Recognition of a Brevundimonas dehydratase by a nanobody

An arginine projects from a strand of the 4a-hydroxytetrahydrobiopterin dehydratase of Brevundimonas, offering a binder both a charged tip and a long flank to lie against. This enzyme was the target of a 120-residue nanobody. All structures and binding effects described here were computed, not measured, and may be mistaken.

Target sequence: MVQPIPPSDIADAVAALEHWRYDPERRAIHRSLVFPGFVQALAAMVEIGFAAERANHHPEWFNVYDRLDIWLTTHDADGLSEKDLDLARSVDRLVAGRLATA

Starting nanobody: QVKLQQSGGGLVQPGGSLRLSCAASESISSGYELGWYRQAPGNQRELVATIYSDGIIRYADSVKGRFTISRDNAKNTVYLQMNNLEPGDTAVYYCNLYLIGRYAPPGDYWGQGTQVTVSS

Predicted structure:
């Protein structure tokens, strides 16, 4: 059984993630990514998809053209678990240096 | 486009209290991270308090037990009640609203800033 992150710890746990924000409506962490174009976004989704499959933990996400929004949550925990934090860190490593410059 | 209008602040003696208000031009009832930050001269902006729409709250260690963040969704307003003020609390205080969009980029909105000065 996956252990939920207690509500009292959520804000601190998410603050430790430089690029992720807590979404209270979805009980998830969220990151918005902007790539140089559609092909780069699609390539990143494939790589994230493989990482998610290896972790047996999969994102909820939305892509339009060069933008990818990722939500990570754990349904068995009715909110956040360490699996969400771990996958968030993997996403950050995978996309580092690949995003459109601000 | 959300506009944040701050009020409150001012000069107070050590041990005093102030209440800061931040009124949003749109509903703040769901999907938002609301917060207060402060910046003293020569320092970087630092988090003071955050409140989420589901009631989760975080305080900086330096203000725990002295400051209280709250929200009134009917008035689209977030508050910071500051008690037992110390000279180290002197700073410009900013309210912040972060909105995660469903089909749009996230919104990150800042109030104009309110000076709080604690002087003996």

Residues were numbered sequentially along each chain, without an antibody convention. At the start, that arginine, target Arg21, formed a salt bridge with Glu33 of the nanobody's CDR1 loop and lay against Tyr98 of CDR3. CDR2 covered target Tyr22, Pro24 and the helix bearing Ile10, Ala11 and Asp12, while CDR3 stretched across the target's strands. Each mutant was made from, and compared with, the best design up to that point, called the working design.

Introduced into the starting nanobody, Tyr98Glu in CDR3 produced a large loss in predicted binding. The tyrosine had rested against target Arg21, and the mutant could not be placed reliably on the target. Although glutamate can pair with arginine, its charge apparently could not replace a broad aromatic surface here. Tyr98 was retained.

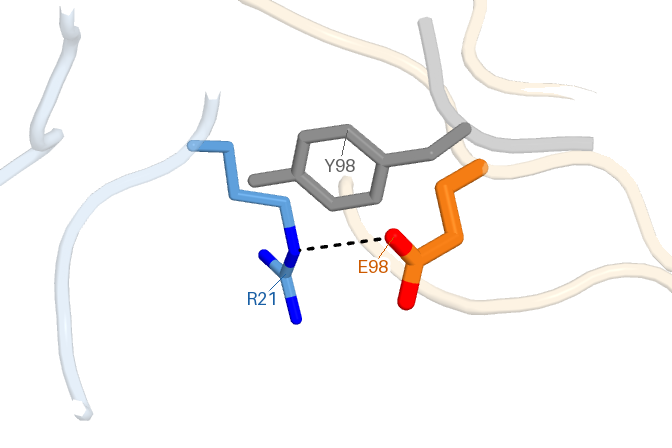
Tyr98Glu beside target Arg21, with the old side chain in gray, the new one in orange and the target residue in blue. These views use one predicted model apiece and draw its polar contacts as dashes; the text counts only contacts that most of the models share.

After Ser53Pro in CDR2 and Ile100Asn in CDR3, computed binding was greatly reduced. Ser53 had only grazed target Pro24, whereas Ile100 had fitted against target Asp23, His30 and Trp71. No dependable binding mode emerged. Proline might have strained its loop, or polar asparagine might have spoiled the isoleucine's packing. Neither was kept.

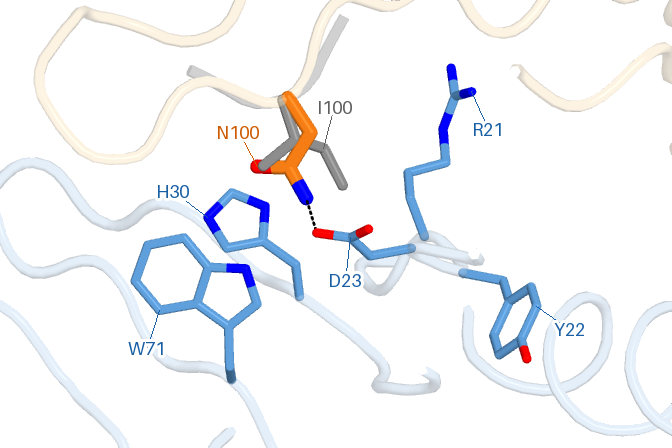
Ile100Asn with target Asp23, His30 and Trp71.

With Ser30Gly in CDR1 and Gly107Ala in CDR3 in place, predicted binding rose. Neither original residue had a lasting contact with the target, and of the new ones only Gly30 brushed it, at Glu25. The contacts did not explain the gain, which might have come from altered loop flexibility. Both mutations entered the working design.

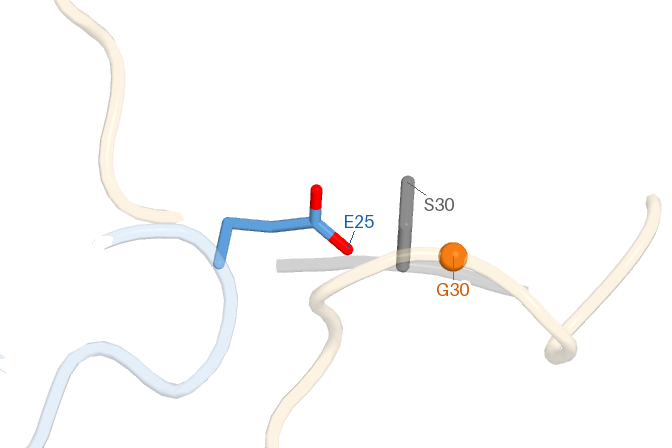
Ser30Gly near target Glu25.

Introduced together, Ile56Asp in CDR2 and Tyr103Thr in CDR3 produced a large loss in modelled binding. Ile56 had lain against target Ile10 and Tyr22, while Tyr103 had met target Phe62 and made a backbone hydrogen bond with target Arg67. The mutant had no convincing placement and was set aside. Either a charge on a hydrophobic patch or the missing aromatic ring could have been responsible.

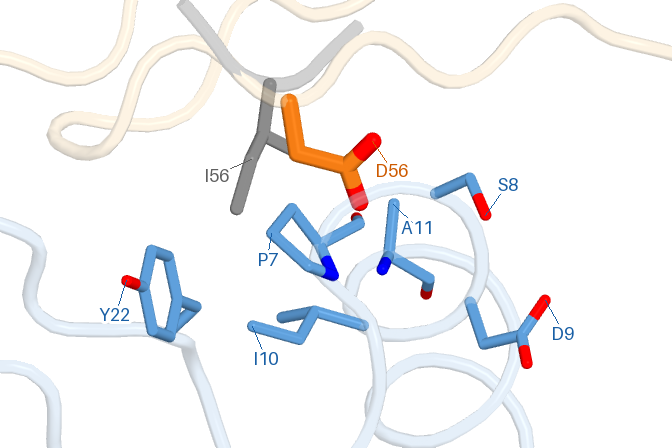
Ile56Asp laid onto the earlier design's pose, with target Ile10, Ala11 and Tyr22.

Binding after Pro105Thr in CDR3 was predicted to be much weaker. Proline had leaned on target Arg67, and with threonine the nanobody's position became uncertain. Because the proline ring restricts the backbone, it might have shaped the loop as well as supplying a contact. Pro105 stayed.

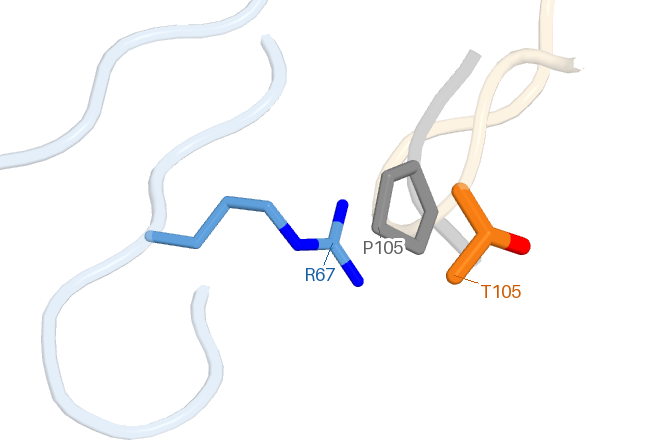
Pro105Thr laid onto the earlier design's pose, with target Arg67.

With Arg58Tyr in CDR2 and Asp108Glu in CDR3 in place, computed binding rose. Tyr58 preserved the arginine's packing against target Ala11 and Ala15. It gave up the salt bridge to target Asp12, but Lys64 of the nanobody framework took over that pairing. Glu108, one methylene longer than the unengaged aspartate, formed a salt bridge with target Arg21. Either mutation could have supplied the gain, and both were carried forward.

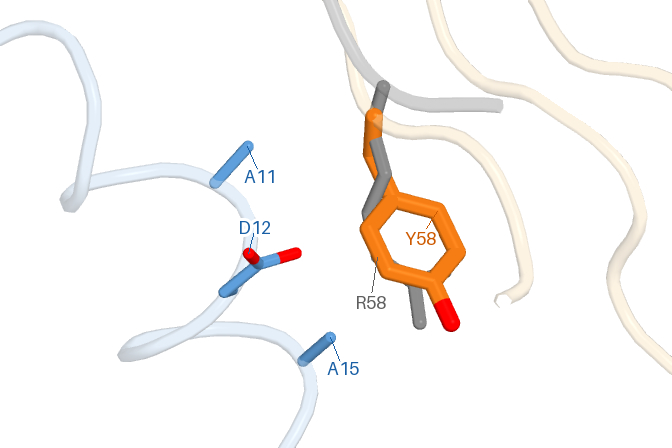
Arg58Tyr with target Ala11, Asp12 and Ala15.

In the working design, Tyr52Lys in CDR2 and Tyr98Phe in CDR3 produced a steep loss in predicted binding. Tyr52 had covered target Tyr22 and Pro24, and Tyr98 had flanked target Arg21. No reliable complex was obtained. A flexible, charged lysine was plausibly a poor substitute for a ring, though the lost hydroxyl of Tyr98 might also have mattered. Both tyrosines were retained.

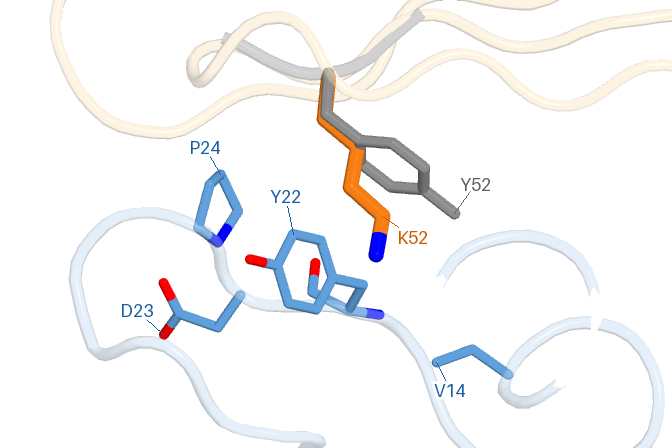
Tyr52Lys laid onto the earlier design's pose, with target Tyr22 and Pro24.

After Glu33Gly in CDR1 and Ile56Met in CDR2, modelled binding was essentially unchanged. Glycine gave up the salt bridge to target Arg21, while methionine met target Ile10, Ala11 and Tyr22 as isoleucine had. Nanobody Tyr58 and Pro106 gained contact with target Asp12 and His30, respectively. The bridge seemed dispensable and another hydrophobic side chain acceptable, although opposing effects could have cancelled. The working design stayed as it was.

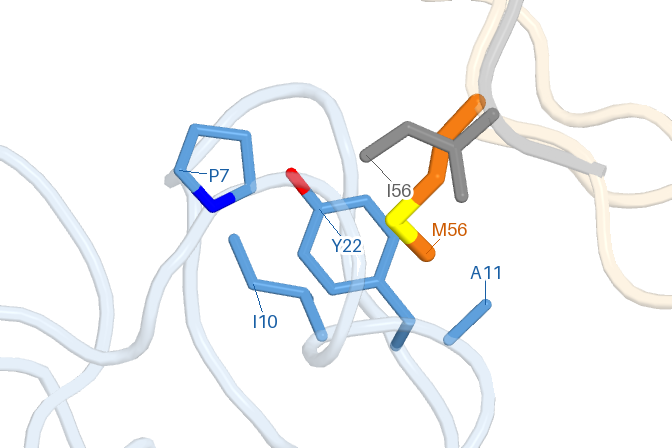
Ile56Met with target Pro7, Ile10, Ala11 and Tyr22.

With Asp54Ile in CDR2 in place, predicted binding fell sharply. Aspartate had hydrogen-bonded to target Tyr22 and rested on target Pro24. Isoleucine held neither contact, and new packing between nanobody Tyr58 and target Asp12 did not compensate. A compact polar residue appeared to suit this position better than a branched hydrophobic one, and Asp54 remained.

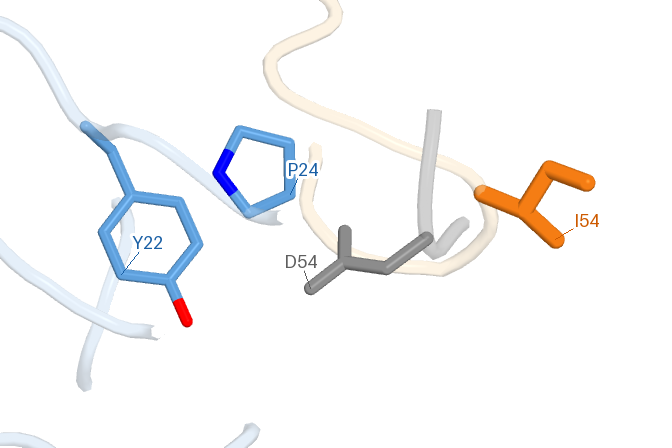
Asp54Ile with target Tyr22 and Pro24.

Introduced into CDR1, Gly31Ser produced a gain in computed binding. Glycine had merely skimmed target Glu25. Serine nestled against target Asp23 and hydrogen-bonded both to it and to the backbone of Glu25. These contacts apparently outweighed losses in CDR2, where Asp54 released its hydrogen bond to target Tyr22 and Ile56 drew away from target Ile10. Ser31 joined the working design.

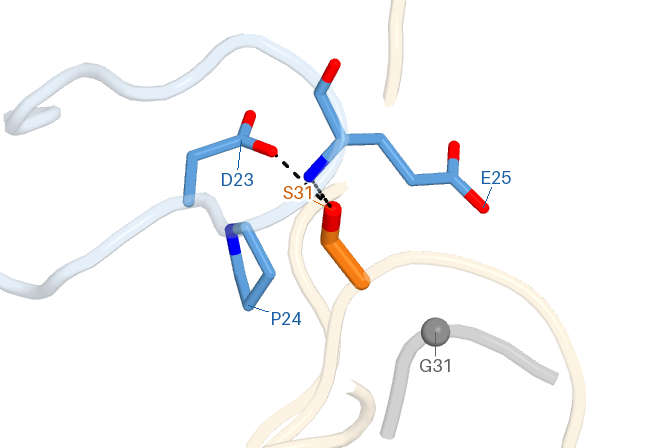
Gly31Ser with target Asp23, Pro24 and Glu25.

Binding after Leu99Ile in CDR3 was predicted to improve. Neither side chain touched the target consistently, so contacts gave no explanation. Isoleucine branches closer to the backbone and might have steadied its nanobody neighbors, Tyr98 and Ile100. The mutation was kept.

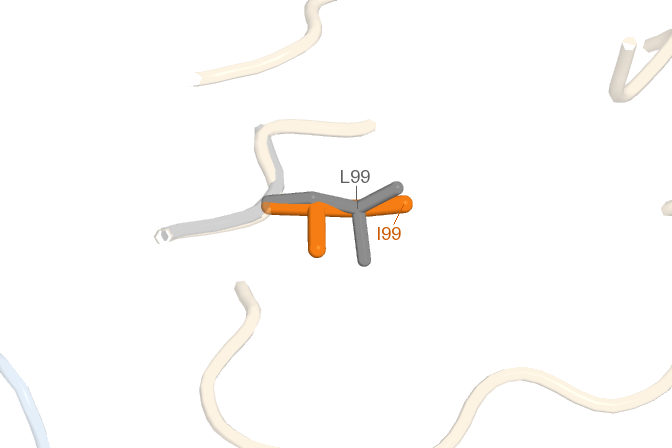
Leu99Ile, with no target residue close enough to be drawn.

With Tyr98Glu and Tyr103Asn together in CDR3, modelled binding fell steeply. The rings that had met target Arg21 and Phe62 were both gone, and the mutant found no well-defined position. Tyr98Glu had already been damaging alone in an earlier design, so the result said little about Asn103. The pair was discarded.

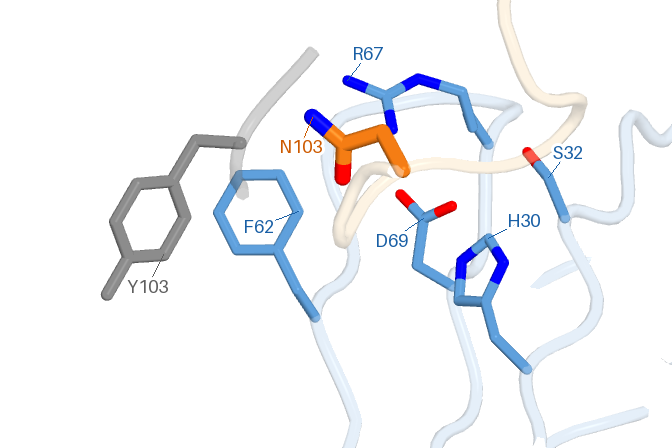
Tyr103Asn laid onto the earlier design's pose, with target Phe62 and Arg67.

Added to the working design, Ser53Asp in CDR2 and Gly101Asp in CDR3 produced a loss in predicted binding. Asp53 made fuller contact with target Pro24 than serine had, but brought its negative charge close to target Glu25. Asp101, like glycine, only grazed target Trp71. Nanobody Ser31 gained packing against target Pro24 and Glu25, as did nanobody Arg102 against target Arg26. Charge repulsion, or the loss of a flexible glycine, might have outweighed these additions. Neither mutation was adopted.

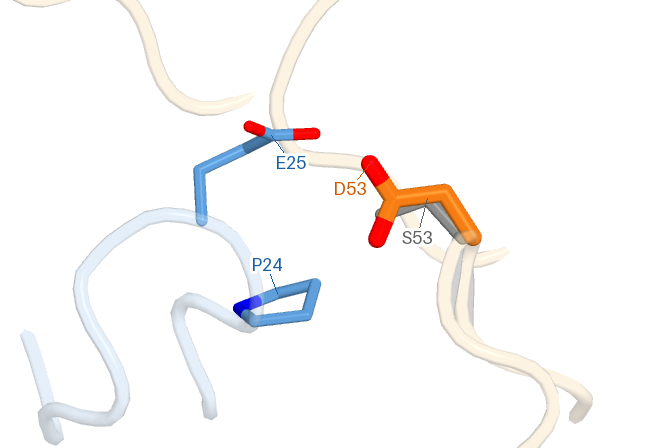
Ser53Asp with target Pro24 and Glu25.

After Glu33Gln in CDR1, computed binding was about the same. The salt bridge with target Arg21 gave way to a glancing contact. This again suggested that the charge was unnecessary, perhaps because nanobody Glu108 also paired with that arginine. The working design kept Glu33.

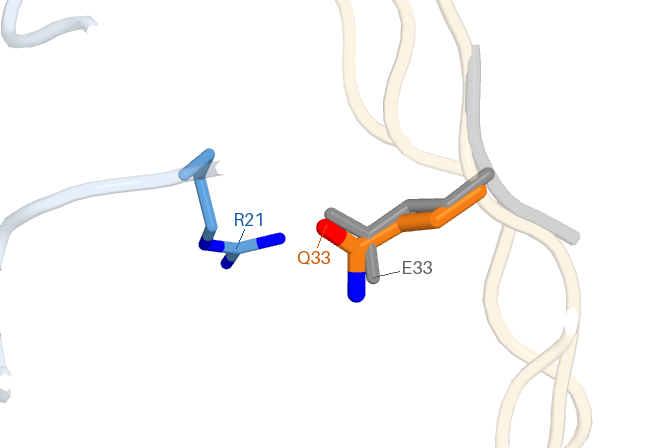
Glu33Gln beside target Arg21.

With Tyr58Phe in CDR2 in place, predicted binding fell. Both rings lay against target Ala11 and Ala15, so these contacts did not account for the difference. The tyrosine hydroxyl presumably helped, perhaps by suiting the polar surroundings of target Asp12. Tyr58 was retained.

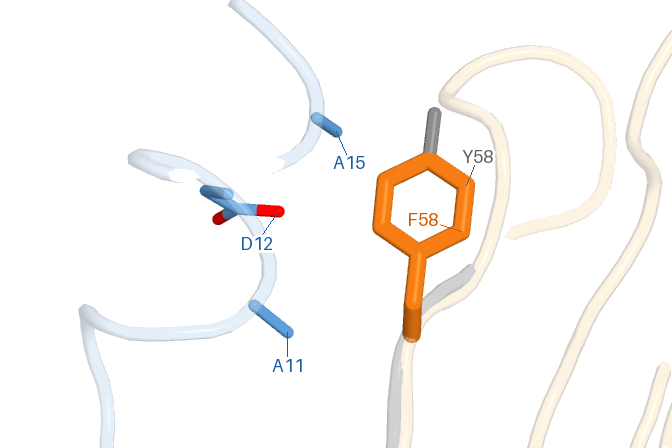
Tyr58Phe with target Ala11, Asp12 and Ala15.

Introduced together, Tyr52Arg in CDR2 and Ile100Thr in CDR3 produced a large loss in modelled binding. Arg52 met target Pro24 where tyrosine had met Tyr22, and Thr100 kept target Asp23 but lost His30. The nanobody shifted: its Ser31 traded the contacts with target Asp23 and the Glu25 backbone for other contacts with Glu25, and its Asn96 hydrogen-bonded to target Arg21. One or both original side chains probably helped seat the binder, and both stayed.

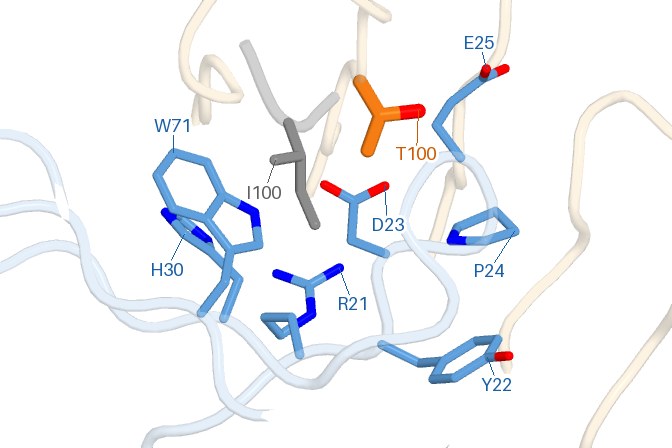
Ile100Thr with target Asp23, His30 and Trp71.

Binding after Ile100Leu and Ala104Ile in CDR3 was predicted to be greatly reduced. Leucine kept the contact with target Asp23 but lost His30, while Ile104, like alanine, scarcely reached target Arg67. Shape might have mattered as much as hydrophobicity at position 100, although added bulk at 104 could also have disturbed the loop. The mutant was set aside.

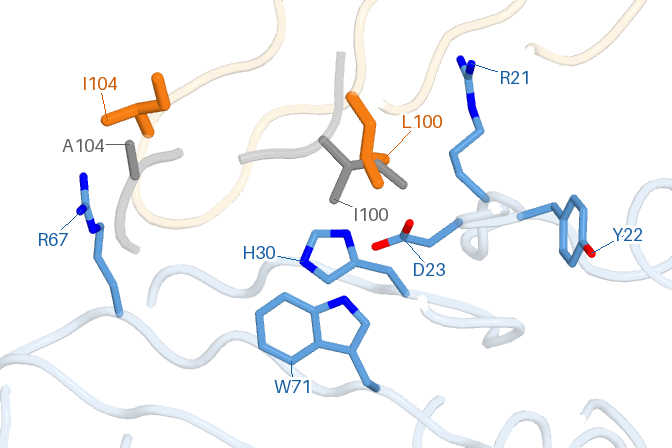
Ile100Leu and Ala104Ile with target Asp23, His30, Arg67 and Trp71.

The best design overall carried Ser30Gly, Gly31Ser, Arg58Tyr, Leu99Ile, Gly107Ala and Asp108Glu. It was predicted to bind far better than the starting nanobody, and its interface was modelled with confidence.

Final nanobody: QVKLQQSGGGLVQPGGSLRLSCAASESISGSYELGWYRQAPGNQRELVATIYSDGIIYYADSVKGRFTISRDNAKNTVYLQMNNLEPGDTAVYYCNLYIIGRYAPPAEYWGQGTQVTVSS

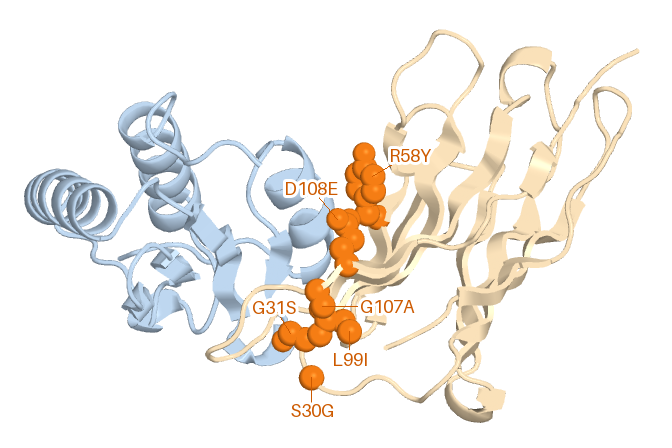
The whole final complex, with the target in pale blue, the nanobody in pale orange and the side chains that differ from the start as orange spheres.

Against this target, the predictions favored fitted aromatic and hydrophobic packing supported by well-placed polar groups. Target Arg21 was best served by tyrosine at binder position 98, and with Glu108 providing a salt bridge, the charge at 33 was optional. The target segment from Tyr22 to Glu25 favored a hydrogen-bonding serine at 31 and aspartate over isoleucine at 54. The helix bearing target Ala11 and Ala15 favored tyrosine over phenylalanine at 58, with binder Lys64 meeting target Asp12. Proline at 105 was preferred beside target Arg67, and isoleucine at 99 helped without a lasting contact.

On the weaker evidence of paired mutations, the predictions also favored binder Tyr52 against target Tyr22, a hydrophobic residue at 56 against target Ile10 and Tyr22, binder Ile100 against target Asp23 and His30, and binder Tyr103 against target Phe62, with Gly30 and Ala107 in the binder's loops. They disfavored designs that exchanged the interface tyrosines or isoleucines for charged or small polar residues, placed an acid beside target Glu25, or gave up the contact between position 100 and target His30.